Editing a nanobody against an XRE family transcriptional regulator

The surface this nanobody covers is a patch of helices and connecting loops on an XRE family transcriptional regulator from Rhodanobacteraceae. A stretch rich in aromatic residues and prolines runs through it, with charged and polar side chains nearby. All structures and outcomes here are computed rather than measured, and statements about binding reflect how a model rates the interface.

Target sequence: MKKPGRPPAPCDDEAARMQARATAALRESKLKKKALAEHIGRSPGAVGAALSAQPARNSDTLRDIFNYFFPPPEAVLTKHARDLALRAPETAVLLSAVFRDMADLLSGQEVLKPGTRGK

Starting nanobody: EVQLVESGGGLVQAGGSLRLSCAASGFTIIGAAAYWYRQAPGKEREWVAAIFYPGITNYADSVKGRFTISRDNSKNTVYLQMNSLKPEDTAVYYCNVFRGGFGGGATDYWGQGTQVTVSS

Backbone model:
Amino acid sequence: MKKPGRPPAPCDDEAARMQARATAALRESKLKKKALAEHIGRSPGAVGAALSAQPARNSDTLRDIFNYFFPPPEAVLTKHARDLALRAPETAVLLSAVFRDMADLLSGQEVLKPGTRGK
Amino acid sequence: EVQLVESGGGLVQAGGSLRLSCAASGFTIIGAAAYWYRQAPGKEREWVAAIFYPGITNYADSVKGRFTISRDNSKNTVYLQMNSLKPEDTAVYYCNVFRGGFGGGATDYWGQGTQVTVSS
């Protein structure tokens, strides 16, 4: 069955999807709004405003709420690397270099496209 | 290839236990939230349990105290321990992993489901 030809306008908004998912996560976790605000360094009022805004807004506070429950993997790895730097600085320096080398390789893929003869 | 594969379902007597597994391949569950849903014949799919990145968990009232969601990032796997099973727990159980990415990278992954049948 193909789409019915009538797109749902509010469901197409990424900010609205993110707001809905963050609101559900707060409810499902049963975390109090005040506790969430403390965890992300925002006021409870700011958390409330971000979750209730109509239309939903792509705000820094909404992003912080969303990423508290669903951080992207690179943010998790960065946090672990930072924690390691406090406990084992020499190992952290080596690991940081690994991540930098990985990022350079991914960026360099565009530089190494066919037609570049510098190599 | 991106996959979520549930396993561990089967037939069990009331009062028994099962452990469901949901193994991810082709993507990491690091940072993700994970969910279990179930669908009994003729009914709508219902949420069962959730686990979020900070380690916070919650459950539907009907399973609270009997089911435990957990995960092992090193095995890229999510689990549902189901104890004190009842005939009304009979359903196909689905794993869902939501990987974040504010700004357009967020992705839902779904498994194909595993049957759990609880006999009296």

Residues are numbered sequentially along each chain, without an antibody numbering scheme. Every edit is in the nanobody, and each variant is built on, and compared with, the best design so far.

Variant 1. G31Y, in CDR1, is predicted to be strongly deleterious. The original glycine only grazes target F69, F70, P71 and V76, and with tyrosine in its place the model cannot position the nanobody reliably. A lightly contacting glycine can look like spare room, but here the ring may not fit, or the loop may need a backbone shape that glycine adopts most easily.

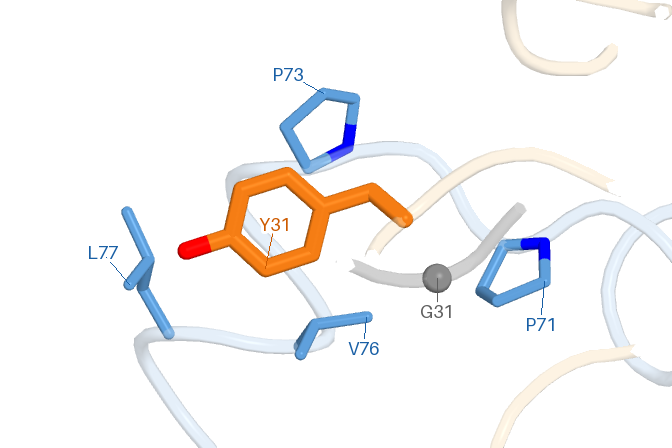
G31Y near target P71, P73, V76 and L77, with the old side chain in gray, the new one in orange and target residues in blue. Dashes in these pictures mark polar contacts in a single prediction; the text follows the consensus of the predictions, so the two can differ.

Variant 2. With F52I+Y53M in CDR2, predicted binding is greatly reduced. Binder F52 starts out against target A25, E28, S29, F69 and F70, while Y53 lies on target P71 and V76 and makes a backbone-to-backbone hydrogen bond with F69. No dependable complex emerges after the edits. Aliphatic side chains may cover this surface less well than flat rings, though neither edit can be blamed individually.

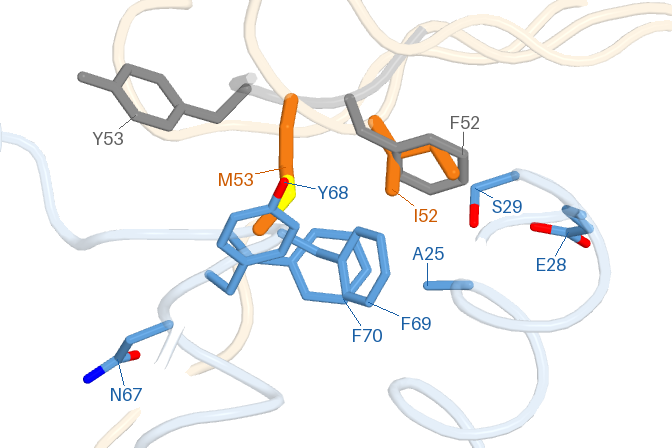
F52I+Y53M laid onto the earlier design's pose, near target A25, E28, S29, Y68, F69 and F70.

Variant 3. N58Y+G100F has a large negative predicted effect. In CDR2, N58 hydrogen-bonds to the backbone of target E28 and touches S29 and K30; in CDR3, G100 just brushes target F66, F70 and P72. With both positions enlarged, the binding arrangement becomes uncertain. Crowding at either site, or removal of the asparagine's bond, could be responsible.

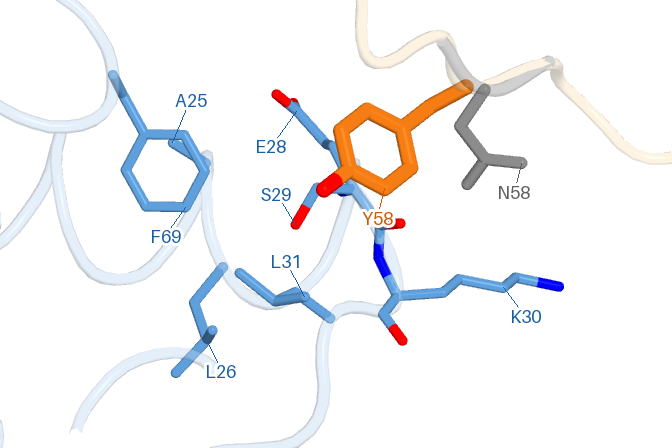
N58Y laid onto the earlier design's pose, near target E28, S29, K30 and L31.

Variant 4. T28V+Y53F is predicted to diminish binding. The CDR1 threonine rests against target P73, whereas valine finds no consistent partner. F53 still covers target P71 and V76 and also reaches K79, but the backbone bond to F69 disappears. That bond does not use the tyrosine hydroxyl, so its loss suggests a small displacement of the loop. The cost could come from either edit.

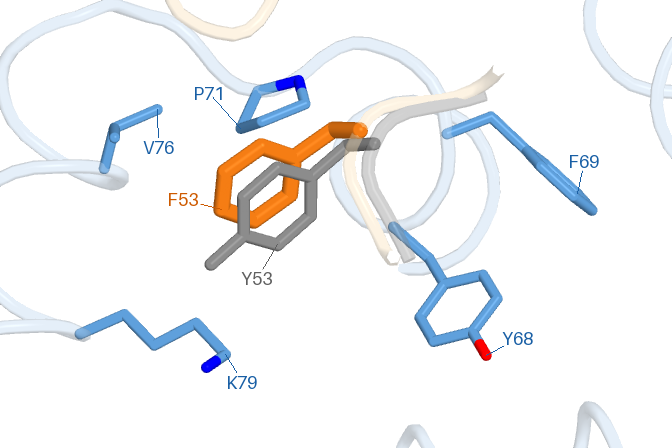
Y53F with target Y68, F69, P71, V76 and K79.

Variant 5. For G31Y+F102Y, predicted binding is sharply reduced. Beforehand, G31 skims the target around F70 and P71, and F102 in CDR3 lies against target M18, N58, L62, R63 and F66. Afterward the model settles on no trustworthy placement. Since G31Y does this by itself, the variant says little about tyrosine at 102.

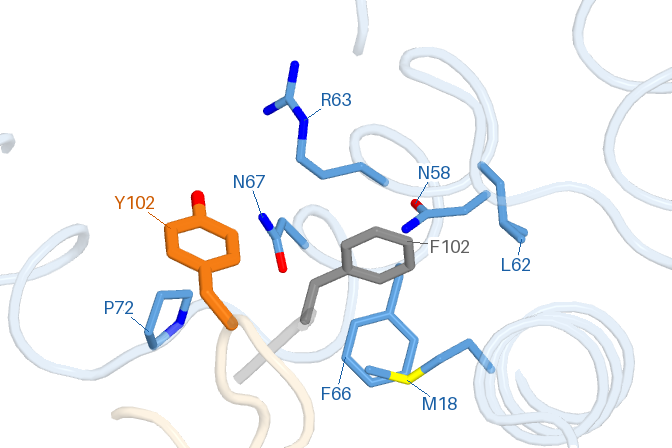
F102Y laid onto the earlier design's pose, near target M18, N58, L62, R63 and F66.

Variant 6. A33H, in CDR1, is predicted to be highly deleterious. The alanine's methyl group sits against target F70, and with histidine there the complex can no longer be modelled with confidence. A larger, more polar side chain is probably hard to accommodate so close to that nonpolar ring.

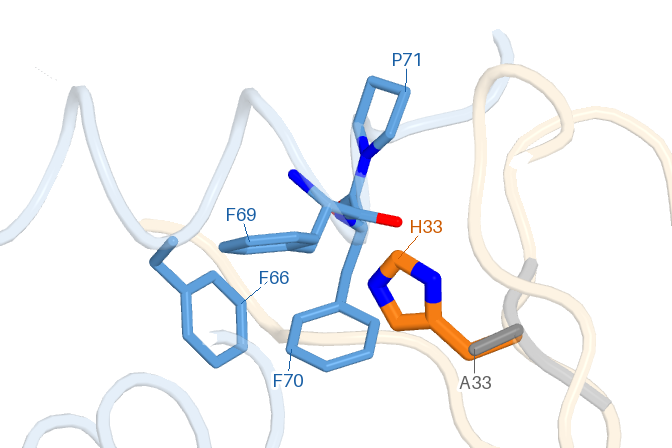
A33H laid onto the earlier design's pose, near target F66, F69, F70 and P71.

Variant 7. The predicted effect of F98E+F102D, both in CDR3, is negative. Binder F98 contacts target R21, F66 and F70; glutamate forms a salt bridge with R21 and keeps F70 but gives up F66. D102 retains none of the phenylalanine's contacts. The nanobody moves, gaining hydrogen bonds from Y35 to target R21 and from the G103 backbone to target R17. It loses its D108 salt bridge to R21, its Y53 backbone bond to F69 and its F52 contact with F70. The new polar interactions apparently do not repay these losses.

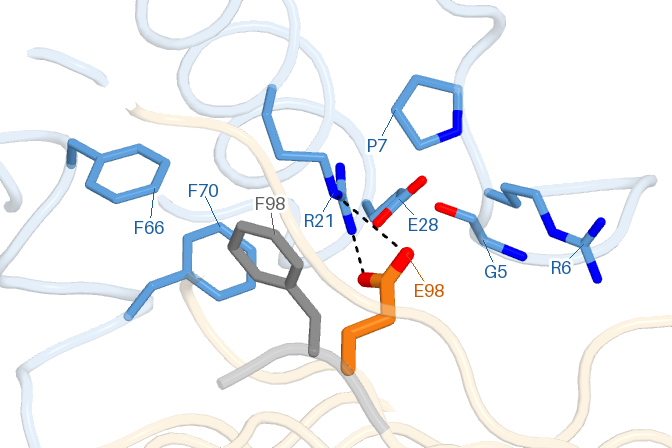
F98E with target R21, E28, F66 and F70.

Variant 8. P54Q, in CDR2, is predicted to be beneficial. Proline only leans on target Y68, while glutamine keeps that contact and hydrogen-bonds to the Y68 backbone. Proline has no hydrogen-bond donor, so supplying one plausibly helps, as may freeing the loop. The nanobody also resettles: its Y35 meets target R21, framework W47 meets E28, and Y53 hydrogen-bonds to H80. Binder T28, I30 and F52 let go of target P73, V76 and F70, respectively. P54Q is carried forward.

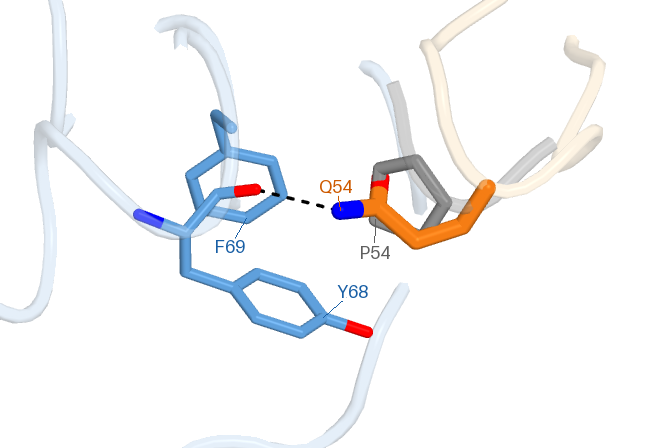
P54Q with target Y68 and F69.

Variant 9. Y35M, in CDR1, leaves predicted binding essentially unchanged. The tyrosine touches and hydrogen-bonds to target R21, whereas methionine makes only glancing contact with R21 and E28. Binder Y37 picks up a hydrogen bond to target E28 as binder N58 loses contact with it, so the changes may offset one another. The edit is not kept.

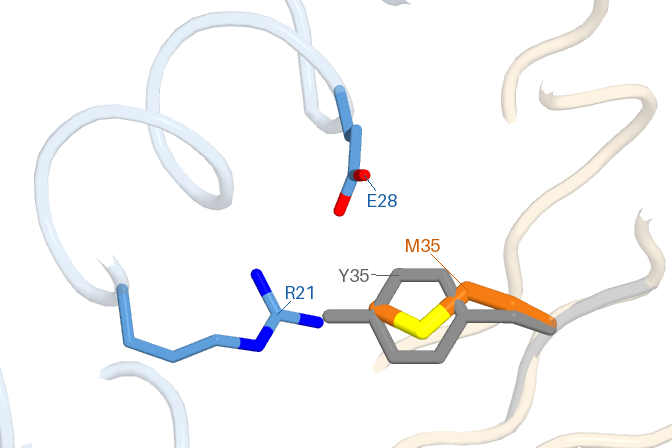
Y35M near target R21 and E28, with the old binder laid onto the new pose.

Variant 10. F98M+G105F, in CDR3, is predicted to be neutral. Methionine preserves the contacts with target R21 and F70 but not F66, and position 105 hardly reaches F66 as either glycine or phenylalanine. Binder Y35 trades its contact with target R21 for a hydrogen bond to E28, which loses contacts from binder W47 and N58. A long nonpolar side chain seems an adequate substitute at 98, at least in this pairing. Neither edit is retained.

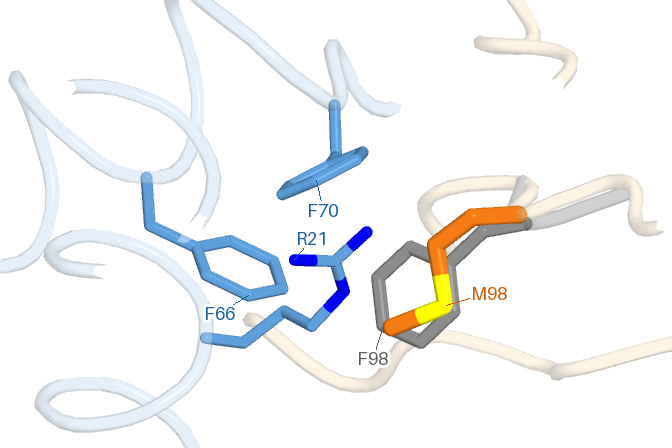
F98M with target R21, F66 and F70.

Variant 11. Predicted binding is about the same with Y53W. Both rings cover target P71, V76 and K79, and the tyrosine's hydrogen bond to target H80 gives way to one from tryptophan to the Y68 backbone. This looks like an even exchange between aromatic residues that can each donate a hydrogen bond. Tyrosine stays.

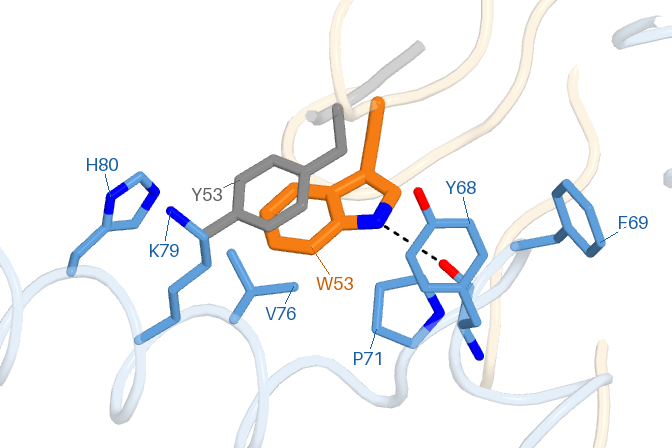
Y53W with target Y68, P71, V76, K79 and H80.

Variant 12. G100R+G101E, in CDR3, is predicted to boost binding. G100 only skims target F70 through P73, but arginine lies along F66, F70, P71 and P72 and hydrogen-bonds to N67 and the F70 backbone. Its long stem suits rings and prolines, while its tip offers donors to polar groups. E101, like the glycine before it, scarcely meets target P73. Binder F52 regains target F70 and D108 regains its salt bridge with R21, although Y35 loses contact with R21. The contacts point to arginine, but this variant cannot separate the edits. Both are carried forward.

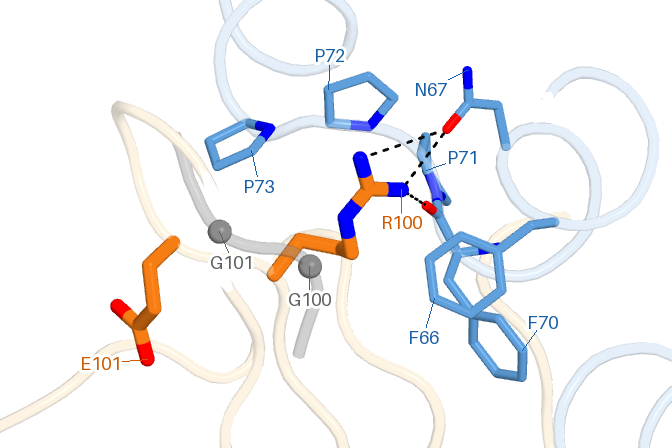
G100R+G101E with target F66, N67, F70, P71, P72 and P73.

Variant 13. F102Y, now on its own, has a neutral predicted effect. In the best design so far, F102 has left its starting site and rests against target P73 and E74. Tyrosine makes the same contacts, and its hydroxyl adds no hydrogen bond, which may be why nothing is gained. Phenylalanine remains.

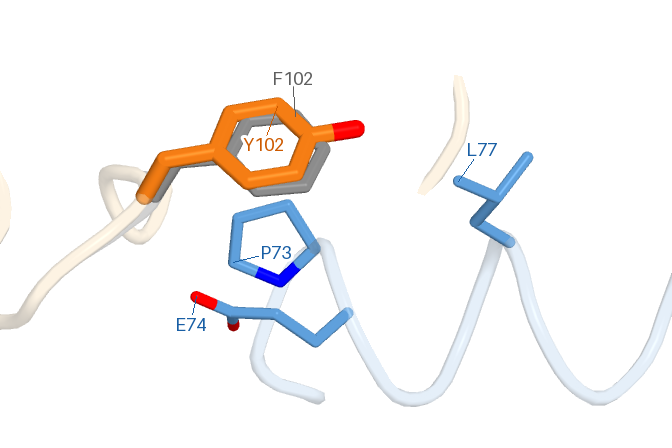
F102Y with target P73, E74 and L77.

Variant 14. Reverting one position with E101G is predicted to be neutral. Either residue has only marginal contact with target P73, and the binder's G103 backbone loses a hydrogen bond to target E74 at no evident cost. This indicates that G100R accounts for the predicted gain in variant 12. With nothing to favor the reversion, E101 stays.

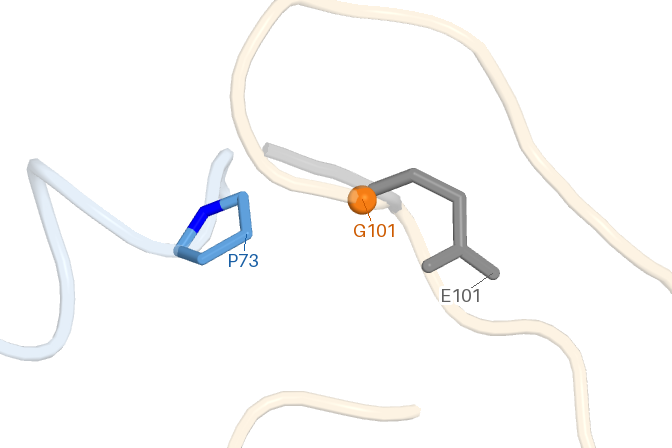
E101G beside target P73.

Variant 15. F98S is predicted to diminish binding severely. Serine hydrogen-bonds to target R21 and still touches F70, but no longer reaches F66. Binder W47 and F52 also lose contact with target E28 and F70, respectively, and the G103 bond to E74 goes. Together with the glutamate and methionine variants, this suggests that position 98 needs nonpolar bulk, which a polar bond to R21 does not replace.

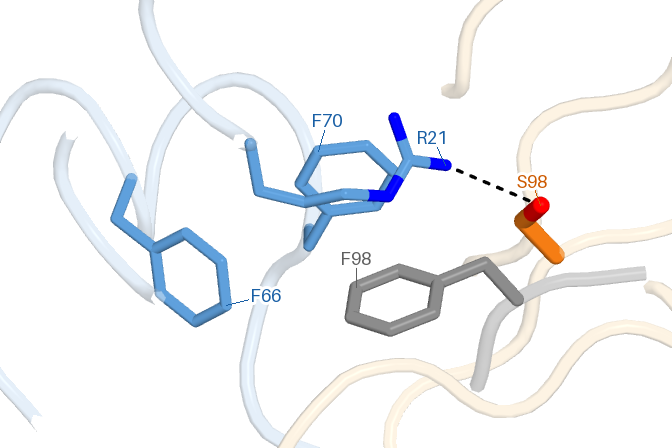
F98S with target R21, F66 and F70.

Variant 16. Y35M, applied to the current design, has a strongly negative predicted effect. Here tyrosine only brushes target R21, E28 and F70, and methionine brushes the first two. So small a difference in contacts does not explain the outcome. The same edit is neutral in variant 9, a reminder that tolerance in one design need not carry over to another.

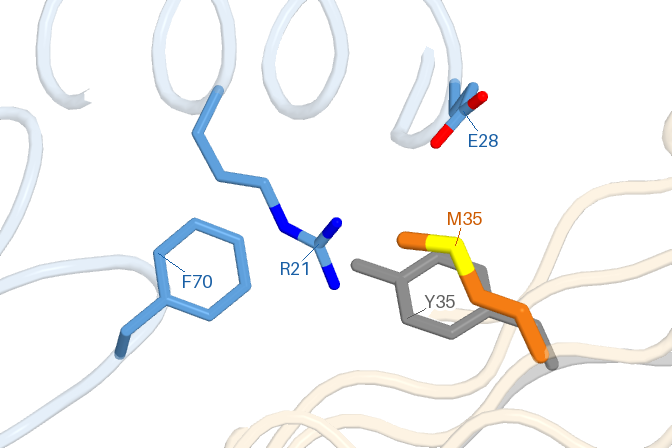
Y35M with target R21, E28 and F70.

Variant 17. With I56Y in CDR2, predicted binding is improved. Isoleucine touches target S29 and L31. Tyrosine keeps both, extends to target Y68, and hydrogen-bonds to H39 and Y68. The ring appears to preserve the nonpolar contact while delivering a hydroxyl to partners that isoleucine cannot bond with. Nearby, binder N58 moves its hydrogen bond from the backbone of target E28 to that of R27. I56Y is carried forward.

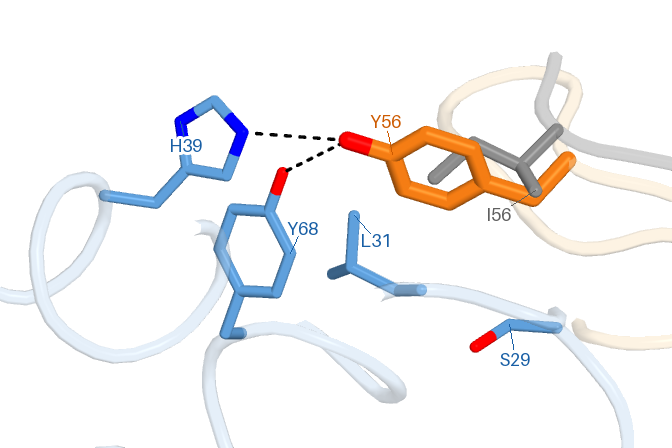
I56Y with target S29, L31, H39 and Y68.

Variant 18. E101F makes no appreciable difference to predicted binding. Glutamate grazes target P73, and phenylalanine does little more at P73 and E74, while binder R100 loses contact with target P71. Glycine, an acid and an aromatic ring all fare alike, suggesting that position 101 lies at the fringe of the interface. The edit is not adopted.

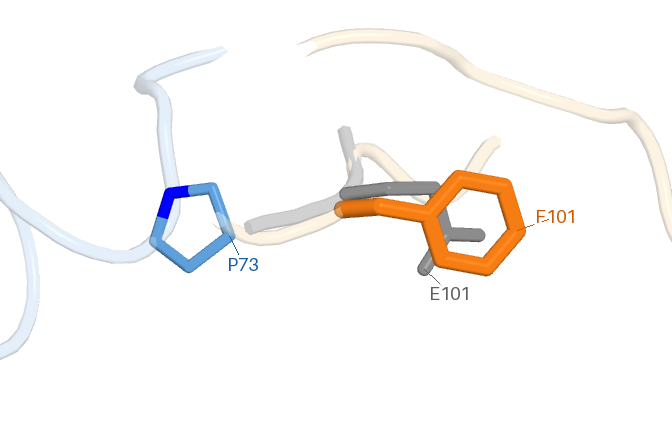
E101F beside target P73.

Variant 19. R100Y+F102G is predicted to be markedly deleterious. Tyrosine keeps target F66, F70 and P72 and adds M18, but lacks the arginine's P71 contact and its hydrogen bonds to N67 and the F70 backbone. G102 gives up target P73 and E74, leaving just a faint touch on P72. The nanobody repositions, restoring its starting T28 and I30 contacts and the N58 bond to target E28, while Y53 leaves target K79 and N58 leaves R27 and S29. Losing either the arginine's bonds or the ring at 102 could be the cause.

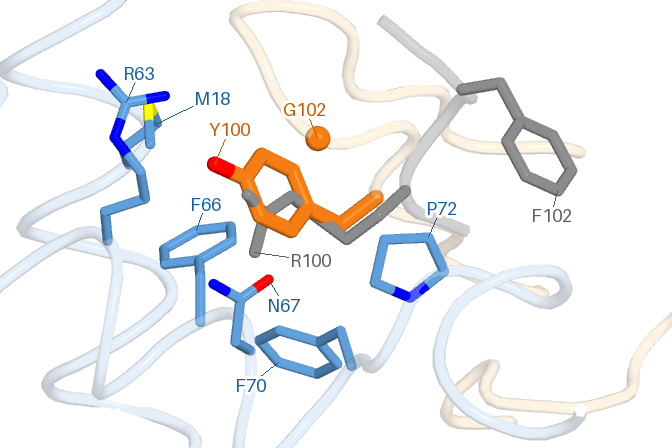
R100Y+F102G near target M18, F66, N67, F70 and P72, with the old binder laid onto the new pose.

The best design overall is variant 17, which carries P54Q+I56Y+G100R+G101E. Its predicted binding is greatly improved over the start, and its interface is modelled with confidence.

Final nanobody: EVQLVESGGGLVQAGGSLRLSCAASGFTIIGAAAYWYRQAPGKEREWVAAIFYQGYTNYADSVKGRFTISRDNSKNTVYLQMNSLKPEDTAVYYCNVFRREFGGGATDYWGQGTQVTVSS

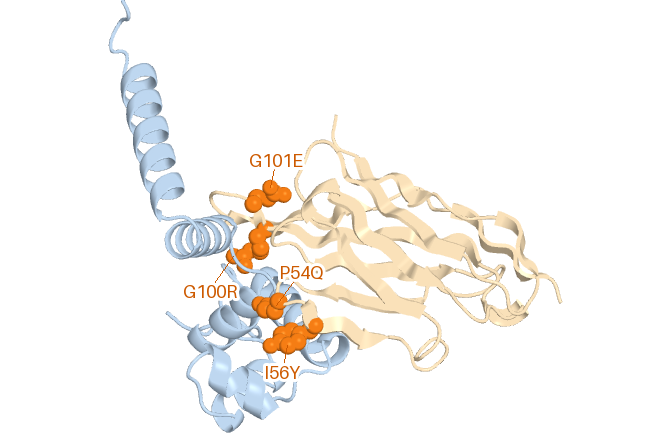
The whole final complex, with the target in pale blue, the binder in pale orange and side chains that differ from the start as orange spheres.

For this target, the predictions favor a binder whose CDR2 and CDR3 cover the aromatic and proline stretch from F66 to P73 and hydrogen-bond along its edges. The predicted gains come from side chains that do both: glutamine at 54 against target Y68, tyrosine at 56 reaching H39 and Y68, and arginine at 100 spanning the rings to N67 and the F70 backbone.

Around these, the model favors a large nonpolar residue at binder position 98 and tyrosine or tryptophan at 53. Phenylalanine or tyrosine serves at 102, and 101 accepts varied chemistry. Binder F52 and N58 contact the target around E28 and S29 and are sensible to retain, though neither is edited alone. Framework W47 against target E28 and the D108 salt bridge to R21 add further contacts.

The predictions argue against bulky replacements for binder G31 and A33, against swapping Y35 for methionine in the later design, and against trading the nonpolar contact at 98 for a polar link to target R21.